# A nanobody against a Flavobacterium DUF6881 protein

The surface covered by this nanobody was a patch of strands and loops, studded with aromatic and charged side chains, on a DUF6881 domain-containing protein from Flavobacterium. Nothing was tested at the bench, and every structure and effect on binding here was a model's prediction.

Target: MKYYKINWTHEFIEEPFLVFIEINENGFEEKKIEFYKDSVIKIASNDFERETFLNPDKFYIEDYNYQSYKERISAVEISKIYFNMEWEKAIHMQCTNMPL

Starting nanobody: QVQLVESGGGLVQAGGSLRLSCAASGFTSGIRDMHWYRQAPGKEREWVAAIELGSGSRHYADSVKGRFTISRDNAKNTVYLQMNSLKPEDTAVYYCNVMQYERGGLIKNYWGQGTQVTVSA

A model of the two together, with the target as the first chain:
């Protein structure tokens, strides 16, 4: 498993500005946390998809180093511990509204 | 199959001009923006110019403003970079790029093979 923090600087309203992602050894998404403006958080895992989806395509870290006139994307590898702390926080914040 | 094909690179003296072309094919979704990047040996890839295919708005890096012009041919899905007043520091491999993103945060970058531009003093 590898873990990444993705920063996405842009002026779009409907796209996340921060993403935390767990990637398996085959390069596919296992867990994802997306942060949006106005404190909206969306999460997905193999067990559930809430307002976002695990992408079925392979993740390539080189696609997440990009800068143009309208956006900048950077990704850094993070520890499992750091990712799990963010995941537990996101799950806890969703508990009051989580359907079963 | 998605393809971006650059052409028009070469060797030119300082003060000279070149015109690069990028032909795009195989995109099933509409292309919103097309970009030019460049990379000199031992340096990071640098954004150069972009055109928004819907609006026609054009954008340039400060280092090339007033010297480079991006344009398009609506009939051919082709974008051009006219490079005037070339300097030795413009020496690089020039890449055409399309970046697409989907709901759920997946980003896909498409790059051409690159075309070498060499500007001699």
């Amino acid at each position: 498993m590898k873990y990444y923090k993705i920063n996405w600087t842009h002026e779009f309203i409907e796209e996340p500005f921060l993403v935390f992602i767990e990637i398996n050894e085959n390069g596919f998404e296992e867990k994802k946390i997306e942060f949006y403006k106005d404190s909206v958080i969306k999460i997905a895992s193999n067990d559930f998809e809430r307002e976002t989806f695990l992408n079925p395509d392979k993740f390539y870290i080189e696609d997440y180093n990009y800068q143009s006139y309208k956006e900048r994307i950077s990704a850094v590898e993070i520890s499992k511990i750091y990712f799990n702390m963010e995941w537990e926080k996101a799950i806890h914040m969703q508990c009051t509204n989580m359907p079963l | 199959q998605v393809q971006l094909v650059e052409s028009g690179g070469g060797l030119v003296q300082a003060g000279g001009s070149l015109r690069l072309s990028c032909a795009a094919s195989g995109f099933t979704s509409g292309i919103r923006d097309m970009h030019w990047y460049r990379q000199a040996p031992g340096k990071e890839r640098e954004w150069v110019a972009a055109i928004e295919l819907g609006s026609g708005s054009r954008h340039y890096a400060d280092s090339v403003k007033g010297r480079f012009t991006i344009s398009r041919d609506n009939a051919k899905n082709t974008v051009y970079l006219q490079m005037n007043s070339l300097k030795p520091e413009d020496t690089a491999v020039y890449y055409c790029n399309v970046m697409q993103y989907e709901r759920g945060g997946l980003i896909k970058n498409y790059w051409g093979q690159g075309t070498q531009v060499t500007v001699s003093a």

Residues are numbered sequentially along each chain, without antibody conventions. Each trial mutated the nanobody and was compared with the working design, the best so far. Mutated residues are always the binder's, and the partners they touched are the target's.

## Trial 1: alanine 50 to asparagine, glycine 104 to arginine, leucine 106 to isoleucine, asparagine 109 to leucine

Ala50 in CDR2 lay against target Tyr69. In CDR3, the Gly104 backbone hydrogen-bonded to Lys32, Leu106 touched Asn55, and Asn109 engaged Asp63 and Tyr66. Were the binder to take on all four mutations, the predicted result would be a large loss of binding. No reliable pose emerged to show why.

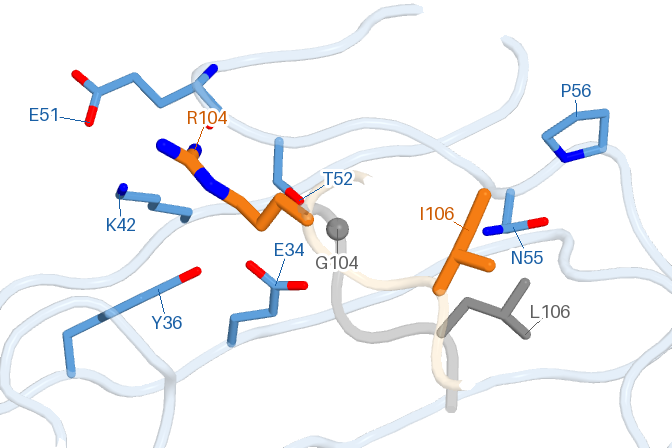
Glycine 104 to arginine and leucine 106 to isoleucine, overlaid on the earlier pose near target Glu34 and Asn55, with old side chains gray, new ones orange and target residues blue. Dashes in these pictures mark polar contacts in a single prediction; the text goes by what most predictions agree on, which may be fewer bonds.

## Trial 2: tyrosine 101 to arginine

Tyr101 in CDR3 rested on target Trp8 and Phe12. For arginine, the model expected binding to rise, and the mutation was kept. Arg101 retained both contacts and formed salt bridges with Glu15 and Glu71, which probably outweighed repulsion from nearby Lys70.

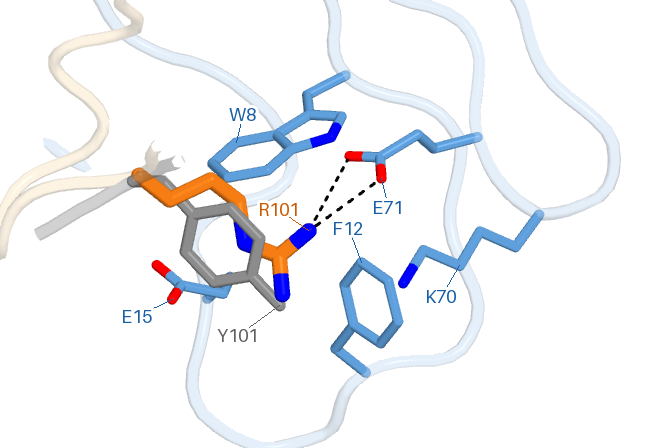
Tyrosine 101 to arginine, with target Trp8, Phe12, Glu15 and Glu71.

## Trial 3: asparagine 109 to phenylalanine

Asn109 hydrogen-bonded to target Asp63 and leaned on Tyr66. The substitution deserved attention because it improved predicted binding, and it was carried forward. Phe109 packed against Asp63, Tyr64 and Tyr66, while binder Ile107 left Tyr64 and Ile73. Burying a ring among tyrosines apparently repaid the lost hydrogen bonds.

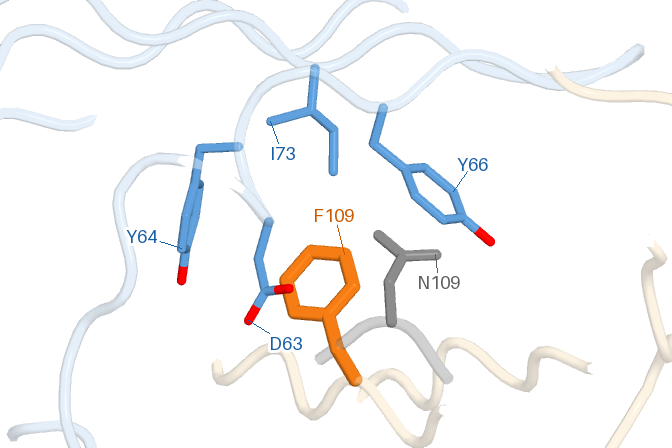
Asparagine 109 to phenylalanine, with target Asp63, Tyr64 and Tyr66.

## Trial 4: methionine 99 to leucine, arginine 101 to tyrosine, isoleucine 107 to proline, phenylalanine 109 to asparagine

In CDR3, Met99 touched target Tyr66, Ile107 met Trp8 and Asn55, Arg101 lay on Trp8, Phe12 and Glu15, and Phe109 covered Asp63, Tyr64 and Tyr66. Against the working design, this set likely tied on binding and was not adopted. Leu99 stayed on Tyr66, Tyr101 hydrogen-bonded to Glu71, Pro107 reached Ile73, and Asn109 gave up Tyr64. The new residues may have offset the reversal of two earlier gains.

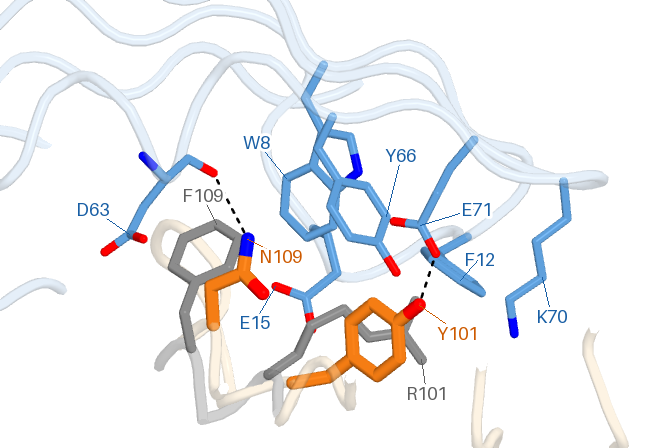
Arginine 101 to tyrosine and phenylalanine 109 to asparagine, with target Trp8, Glu71 and Tyr66.

## Trial 5: methionine 99 to leucine, glutamate 102 to arginine, arginine 103 to glycine, isoleucine 107 to proline

Met99 sat on target Tyr66, Arg103 on Phe53, and Ile107 by Trp8 and Asn55; Glu102 had no lasting partner. With these mutations, the modelled result was improved binding, and all four entered the working design.

Leu99 kept Tyr66, Pro107 packed on Trp8 and Ile73, and Arg102 only brushed the target. The backbone of binder glycines 103 to 105 now hydrogen-bonded to Glu14, Glu15 and Tyr36, while binder Leu106 moved from Asn55 to Ile6, Val19 and Tyr64. The loop seemed better seated, though no single mutation could be credited.

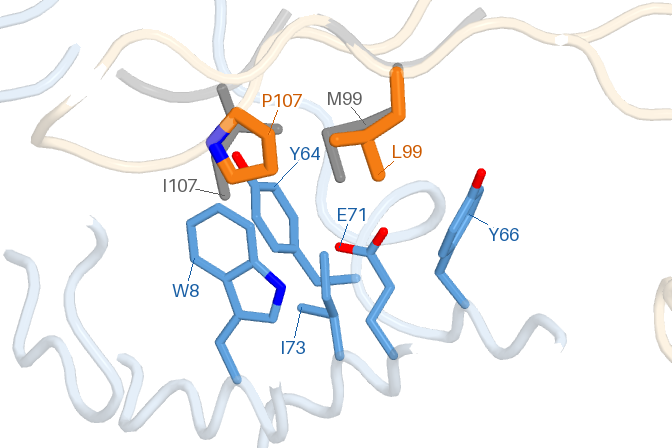
Isoleucine 107 to proline and methionine 99 to leucine, with target Trp8, Tyr66 and Ile73.

## Trial 6: leucine 106 to serine

Leu106 nestled among target Ile6, Val19 and Tyr64. For serine, the model expected binding to fall sharply. Ser106 hydrogen-bonded to Glu29 and Asn55 but left that hydrophobic cluster, and neighboring loop contacts lapsed. The leucine had probably anchored the loop.

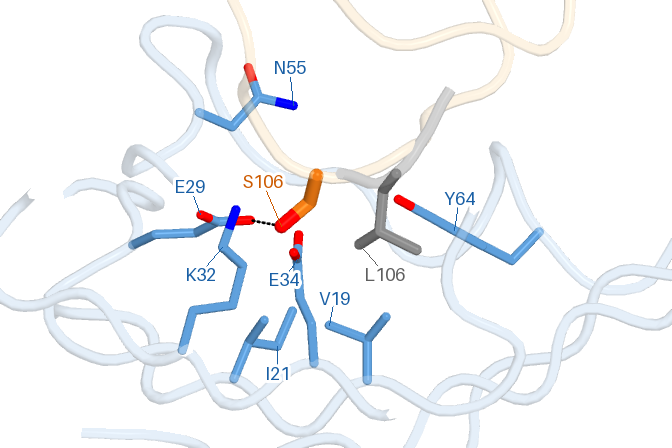
Leucine 106 to serine, with target Val19, Glu29 and Tyr64.

## Trial 7: asparagine 97 to aspartate, leucine 99 to tyrosine, glycine 103 to tyrosine, glycine 105 to arginine

Asn97 and Leu99 held target Tyr66, while the Gly103 and Gly105 backbones bonded to Glu15 and Tyr36. The combination was notable for severely impairing predicted binding. Three larger side chains may have crowded the interface, but no credible pose was available to confirm it.

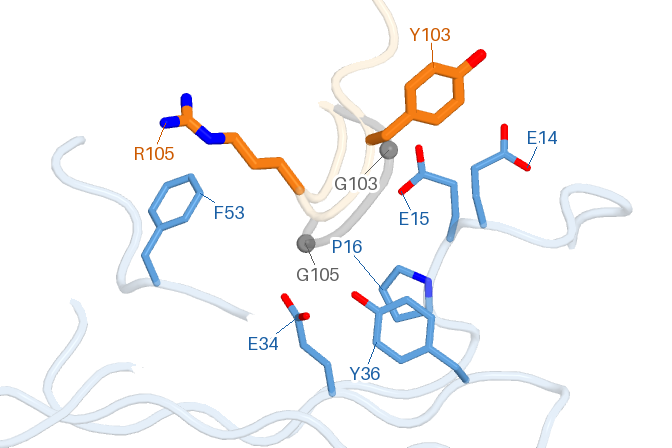
Glycine 105 to arginine and glycine 103 to tyrosine, with target Glu15 and Tyr36.

## Trial 8: leucine 99 to threonine

Leu99 packed against target Tyr66. Against the working design, threonine likely lost on binding. It hydrogen-bonded to that tyrosine, but binder Asn97 stopped packing there too. Nonpolar cover for the ring seemed worth more than another polar link.

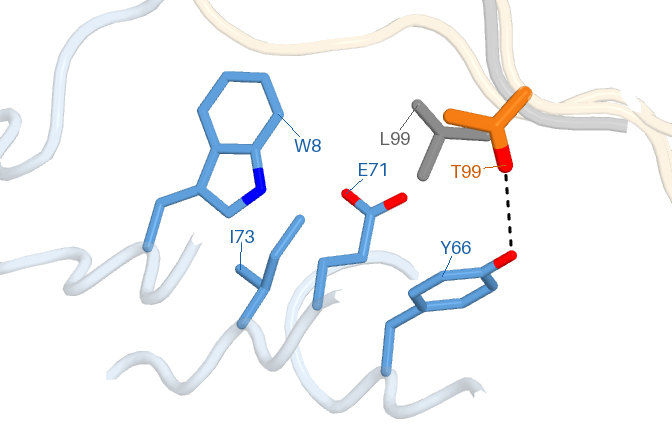
Leucine 99 to threonine, with target Tyr66 and Ile73.

## Trial 9: arginine 101 to leucine, arginine 102 to proline, leucine 106 to tyrosine, proline 107 to serine

Arg101 bridged to target Glu71 and Arg102 grazed the surface, while Leu106 occupied its hydrophobic cluster and Pro107 lay on Trp8 and Ile73. Had the binder adopted these mutations, the predicted result would have been far weaker binding. The model could not place the variant convincingly, perhaps because several anchors changed together.

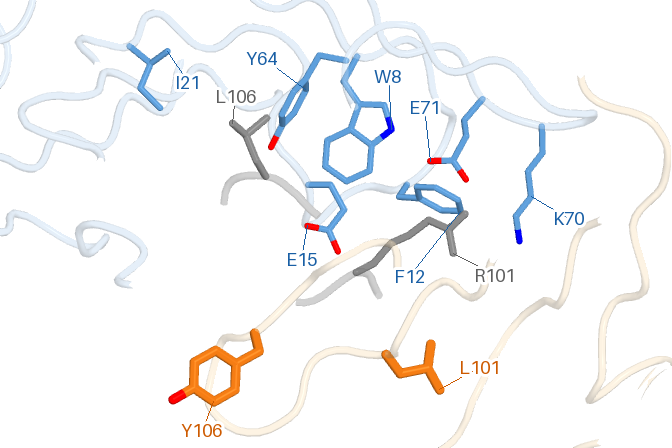
Leucine 106 to tyrosine and arginine 101 to leucine, overlaid on the earlier pose near target Tyr64 and Trp8.

## Trial 10: proline 107 to arginine

Pro107 pressed against target Trp8 and Ile73. For arginine, the model expected a steep fall in binding and found no dependable pose. A long, charged side chain presumably suited this nonpolar spot poorly.

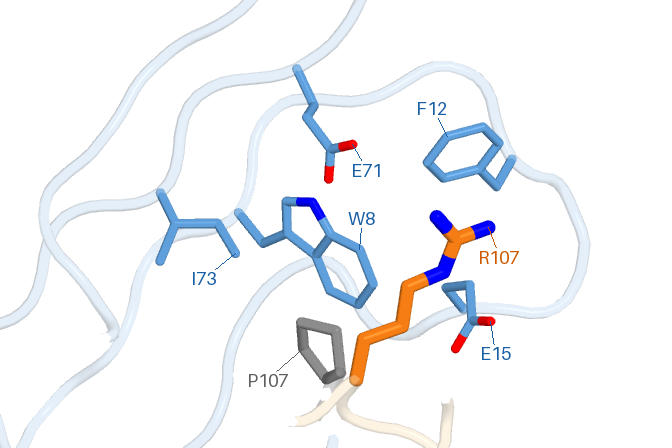
Proline 107 to arginine, with target Trp8 and Ile73.

## Trial 11: aspartate 33 to glutamate, glycine 105 to serine, leucine 106 to aspartate

Asp33 in CDR1 bonded to target Tyr69 and Lys70, Gly105 to Tyr36, and Leu106 packed on Ile6, Val19 and Tyr64. The trio stood out because it greatly impaired modelled binding. Glu33 kept its partners but neared the like-charged Glu71, and Ser105 lost Tyr36. Asp106 paired with Lys32, close to Glu29, and abandoned the hydrophobic cluster. That echoed the serine result and was a plausible main cause.

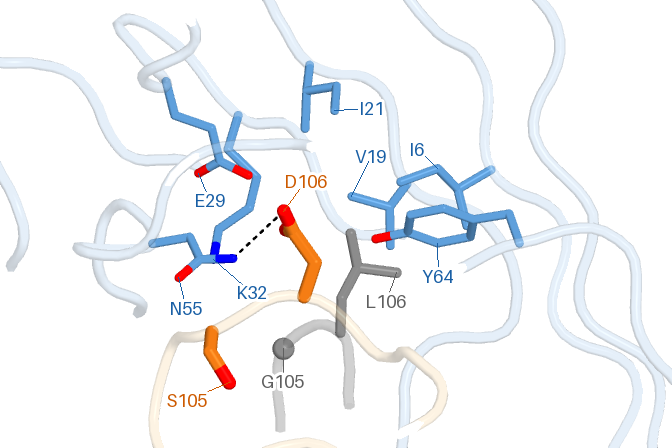
Leucine 106 to aspartate and glycine 105 to serine, with target Val19, Glu29 and Lys32.

## Trial 12: proline 107 to glycine

Pro107 again began on target Trp8 and Ile73. Against the working design, glycine likely lost heavily on binding, and its pose was uncertain. Since isoleucine had also served here, missing nonpolar bulk was a reasonable explanation, possibly compounded by a looser backbone.

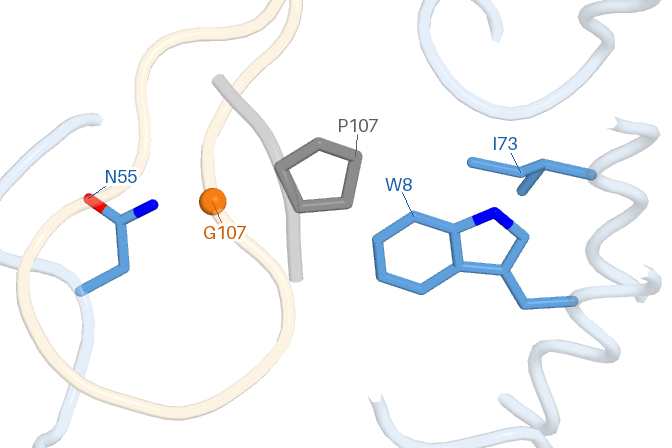
Proline 107 to glycine, with target Trp8 and Ile73.

## Trial 13: phenylalanine 109 to tryptophan

Phe109 touched target Asp63, Tyr64, Tyr66 and Ile73. Were the binder to carry tryptophan, the computed result would be a large loss of binding. Trp109 touched the same residues, so the contacts did not explain the drop; the larger ring may have fitted less comfortably.

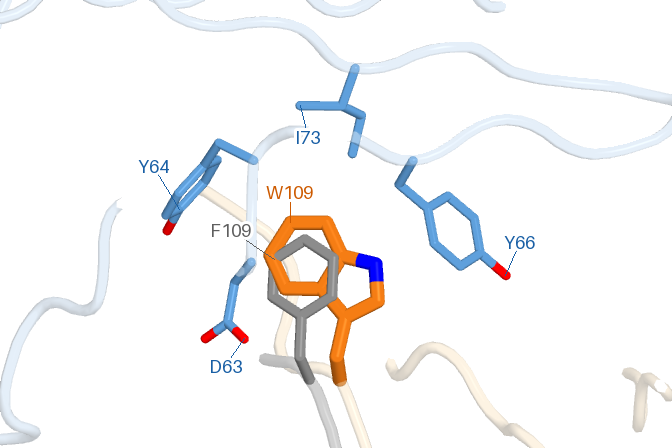
Phenylalanine 109 to tryptophan, with target Tyr64, Tyr66 and Ile73.

## Trial 14: aspartate 33 to glycine, alanine 50 to valine, leucine 106 to isoleucine, proline 107 to lysine

Asp33 and Ala50 flanked target Tyr69, with Asp33 also bridging to Lys70, while Leu106 and Pro107 supplied CDR3's nonpolar grip. For this set, the model expected binding to plunge, and offered no trustworthy pose. Lys107 recalled the earlier arginine, although its share could not be separated.

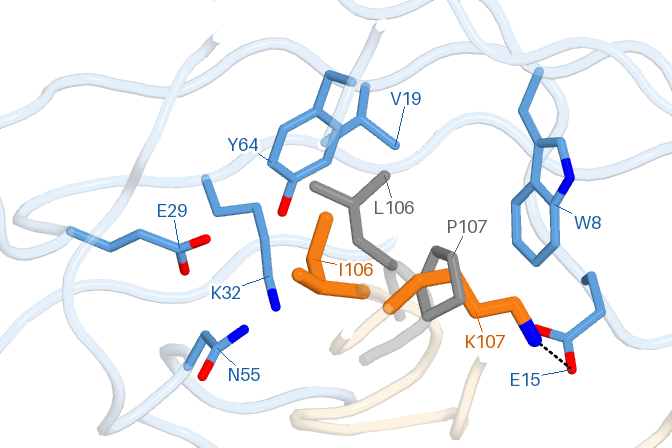
Leucine 106 to isoleucine and proline 107 to lysine, with target Trp8, Val19 and Tyr64.

## Trial 15: asparagine 97 to lysine, glycine 103 to glutamine, glycine 105 to asparagine

Asn97 hydrogen-bonded to target Tyr66, Gly103 to Glu15, and Gly105 to Tyr36. These mutations merited notice because they strongly impaired predicted binding. All three bonds disappeared: Lys97 merely packed on Tyr66, Gln103 skimmed Glu14, and Asn105 turned to Lys32 and Phe53. Contacts with target Tyr69 also thinned, suggesting a wider disturbance.

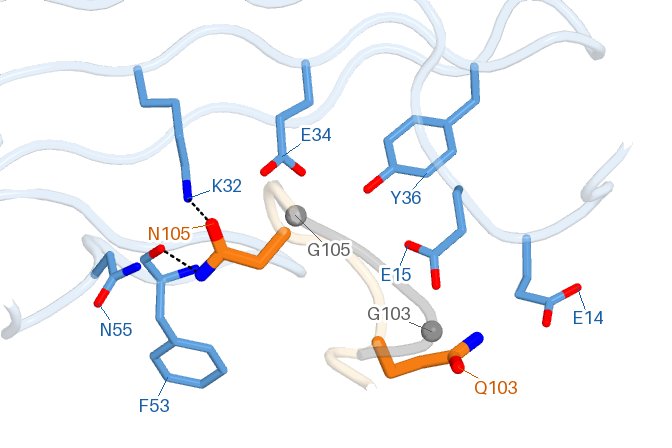
Glycine 105 to asparagine and glycine 103 to glutamine, with target Glu14, Lys32 and Phe53.

## Trial 16: glycine 103 to tyrosine, glycine 104 to isoleucine, lysine 108 to glutamate, phenylalanine 109 to leucine

Both glycines bonded to target Glu15, and Gly104 also to Glu14; Lys108 paired with Asp57, and Phe109 lay among the tyrosines. Against the working design, the variant likely lost by a wide margin on binding. Tyr103 kept its backbone bond, but Ile104 shifted to Thr52 and Phe53, Glu108 faced Asp57 with like charge, and Leu109 lost Tyr64 and Ile73. Any of these could have contributed.

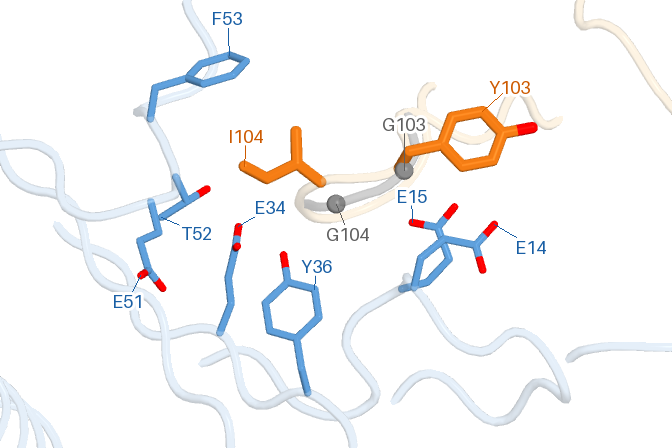
Glycine 104 to isoleucine and glycine 103 to tyrosine, with target Glu14, Glu15 and Phe53.

## Trial 17: arginine 32 to glutamate, glycine 54 to valine, arginine 101 to tyrosine

Arg32 in CDR1 and Gly54 in CDR2 had no stable partners. Arg101 lay on target Trp8 and Phe12, bridging to Glu71 beside Lys70. With all three mutations, the predicted result was better binding, and they were kept.

Glu32 formed a salt bridge with Lys70, Tyr101 packed on all four target residues and hydrogen-bonded to Glu71, and Val54 stayed clear. Relieving positive charge around Lys70 probably helped. Arginine alone had beaten tyrosine earlier, so the preference at 101 may have depended on the surrounding residues.

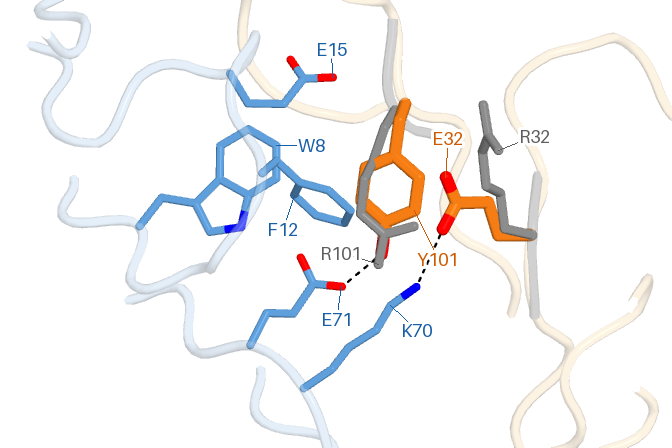
Arginine 101 to tyrosine and arginine 32 to glutamate, with target Trp8, Lys70 and Glu71.

## Trial 18: aspartate 33 to asparagine, histidine 59 to lysine, tyrosine 101 to threonine

Asp33 and CDR2's His59 touched target Tyr69, Asp33 paired with Lys70, and Tyr101 spanned Trp8, Phe12, Lys70 and Glu71. For these mutations, the model expected binding to fall. Asn33 and Lys59 still met Tyr69, but Thr101 lost Lys70 and Glu71. Both salt bridges to Lys70 vanished, including binder Glu32's, which was a likely part of the cost.

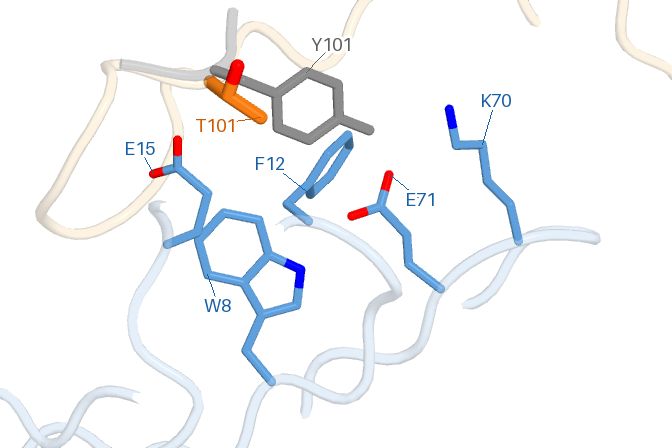
Tyrosine 101 to threonine, with target Trp8, Phe12 and Glu71.

## What the target wanted

The best design came from trial 17 and was predicted to bind far better than the start, with a confidently modelled interface. It had acquired Glu32, Val54, Leu99, Arg102, Gly103, Pro107 and Phe109.

Final nanobody: QVQLVESGGGLVQAGGSLRLSCAASGFTSGIEDMHWYRQAPGKEREWVAAIELVSGSRHYADSVKGRFTISRDNAKNTVYLQMNSLKPEDTAVYYCNVLQYRGGGLPKFYWGQGTQVTVSA

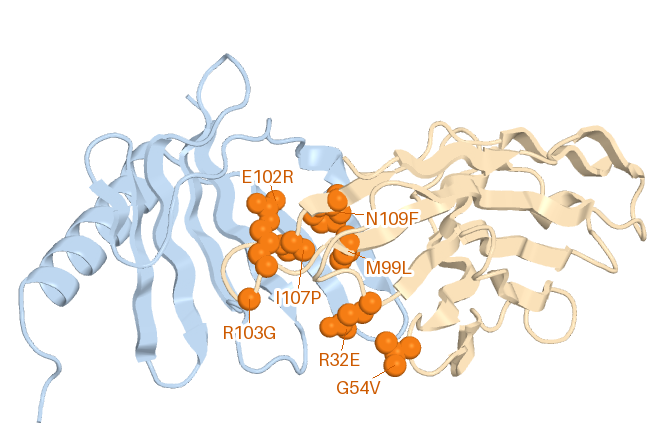
The final complex, with the target pale blue, the binder pale orange and side chains changed from the start as orange spheres.

The predictions favored nonpolar CDR3 anchors of the right size: Leu106 on target Ile6, Val19 and Tyr64, Pro107 on Trp8 and Ile73, Leu99 on Tyr66, and Phe109 between Tyr64 and Tyr66. Position 101 suited tyrosine or arginine, both able to cover Trp8 and Phe12 and reach Glu71. Binder Tyr37 and Asn97 also held target Tyr66, while His35, Trp47, Ala50 and His59 surrounded target Tyr69.

On evidence from combined mutations, the predictions also favored acids at 32 and 33 facing target Lys70, positive residues at 102 and 108 facing Asp57, and glycines at 103 to 105 for backbone bonding. The clearest things to avoid were small polar residues at 99 or 106, charge or glycine at 107, and tryptophan at 109.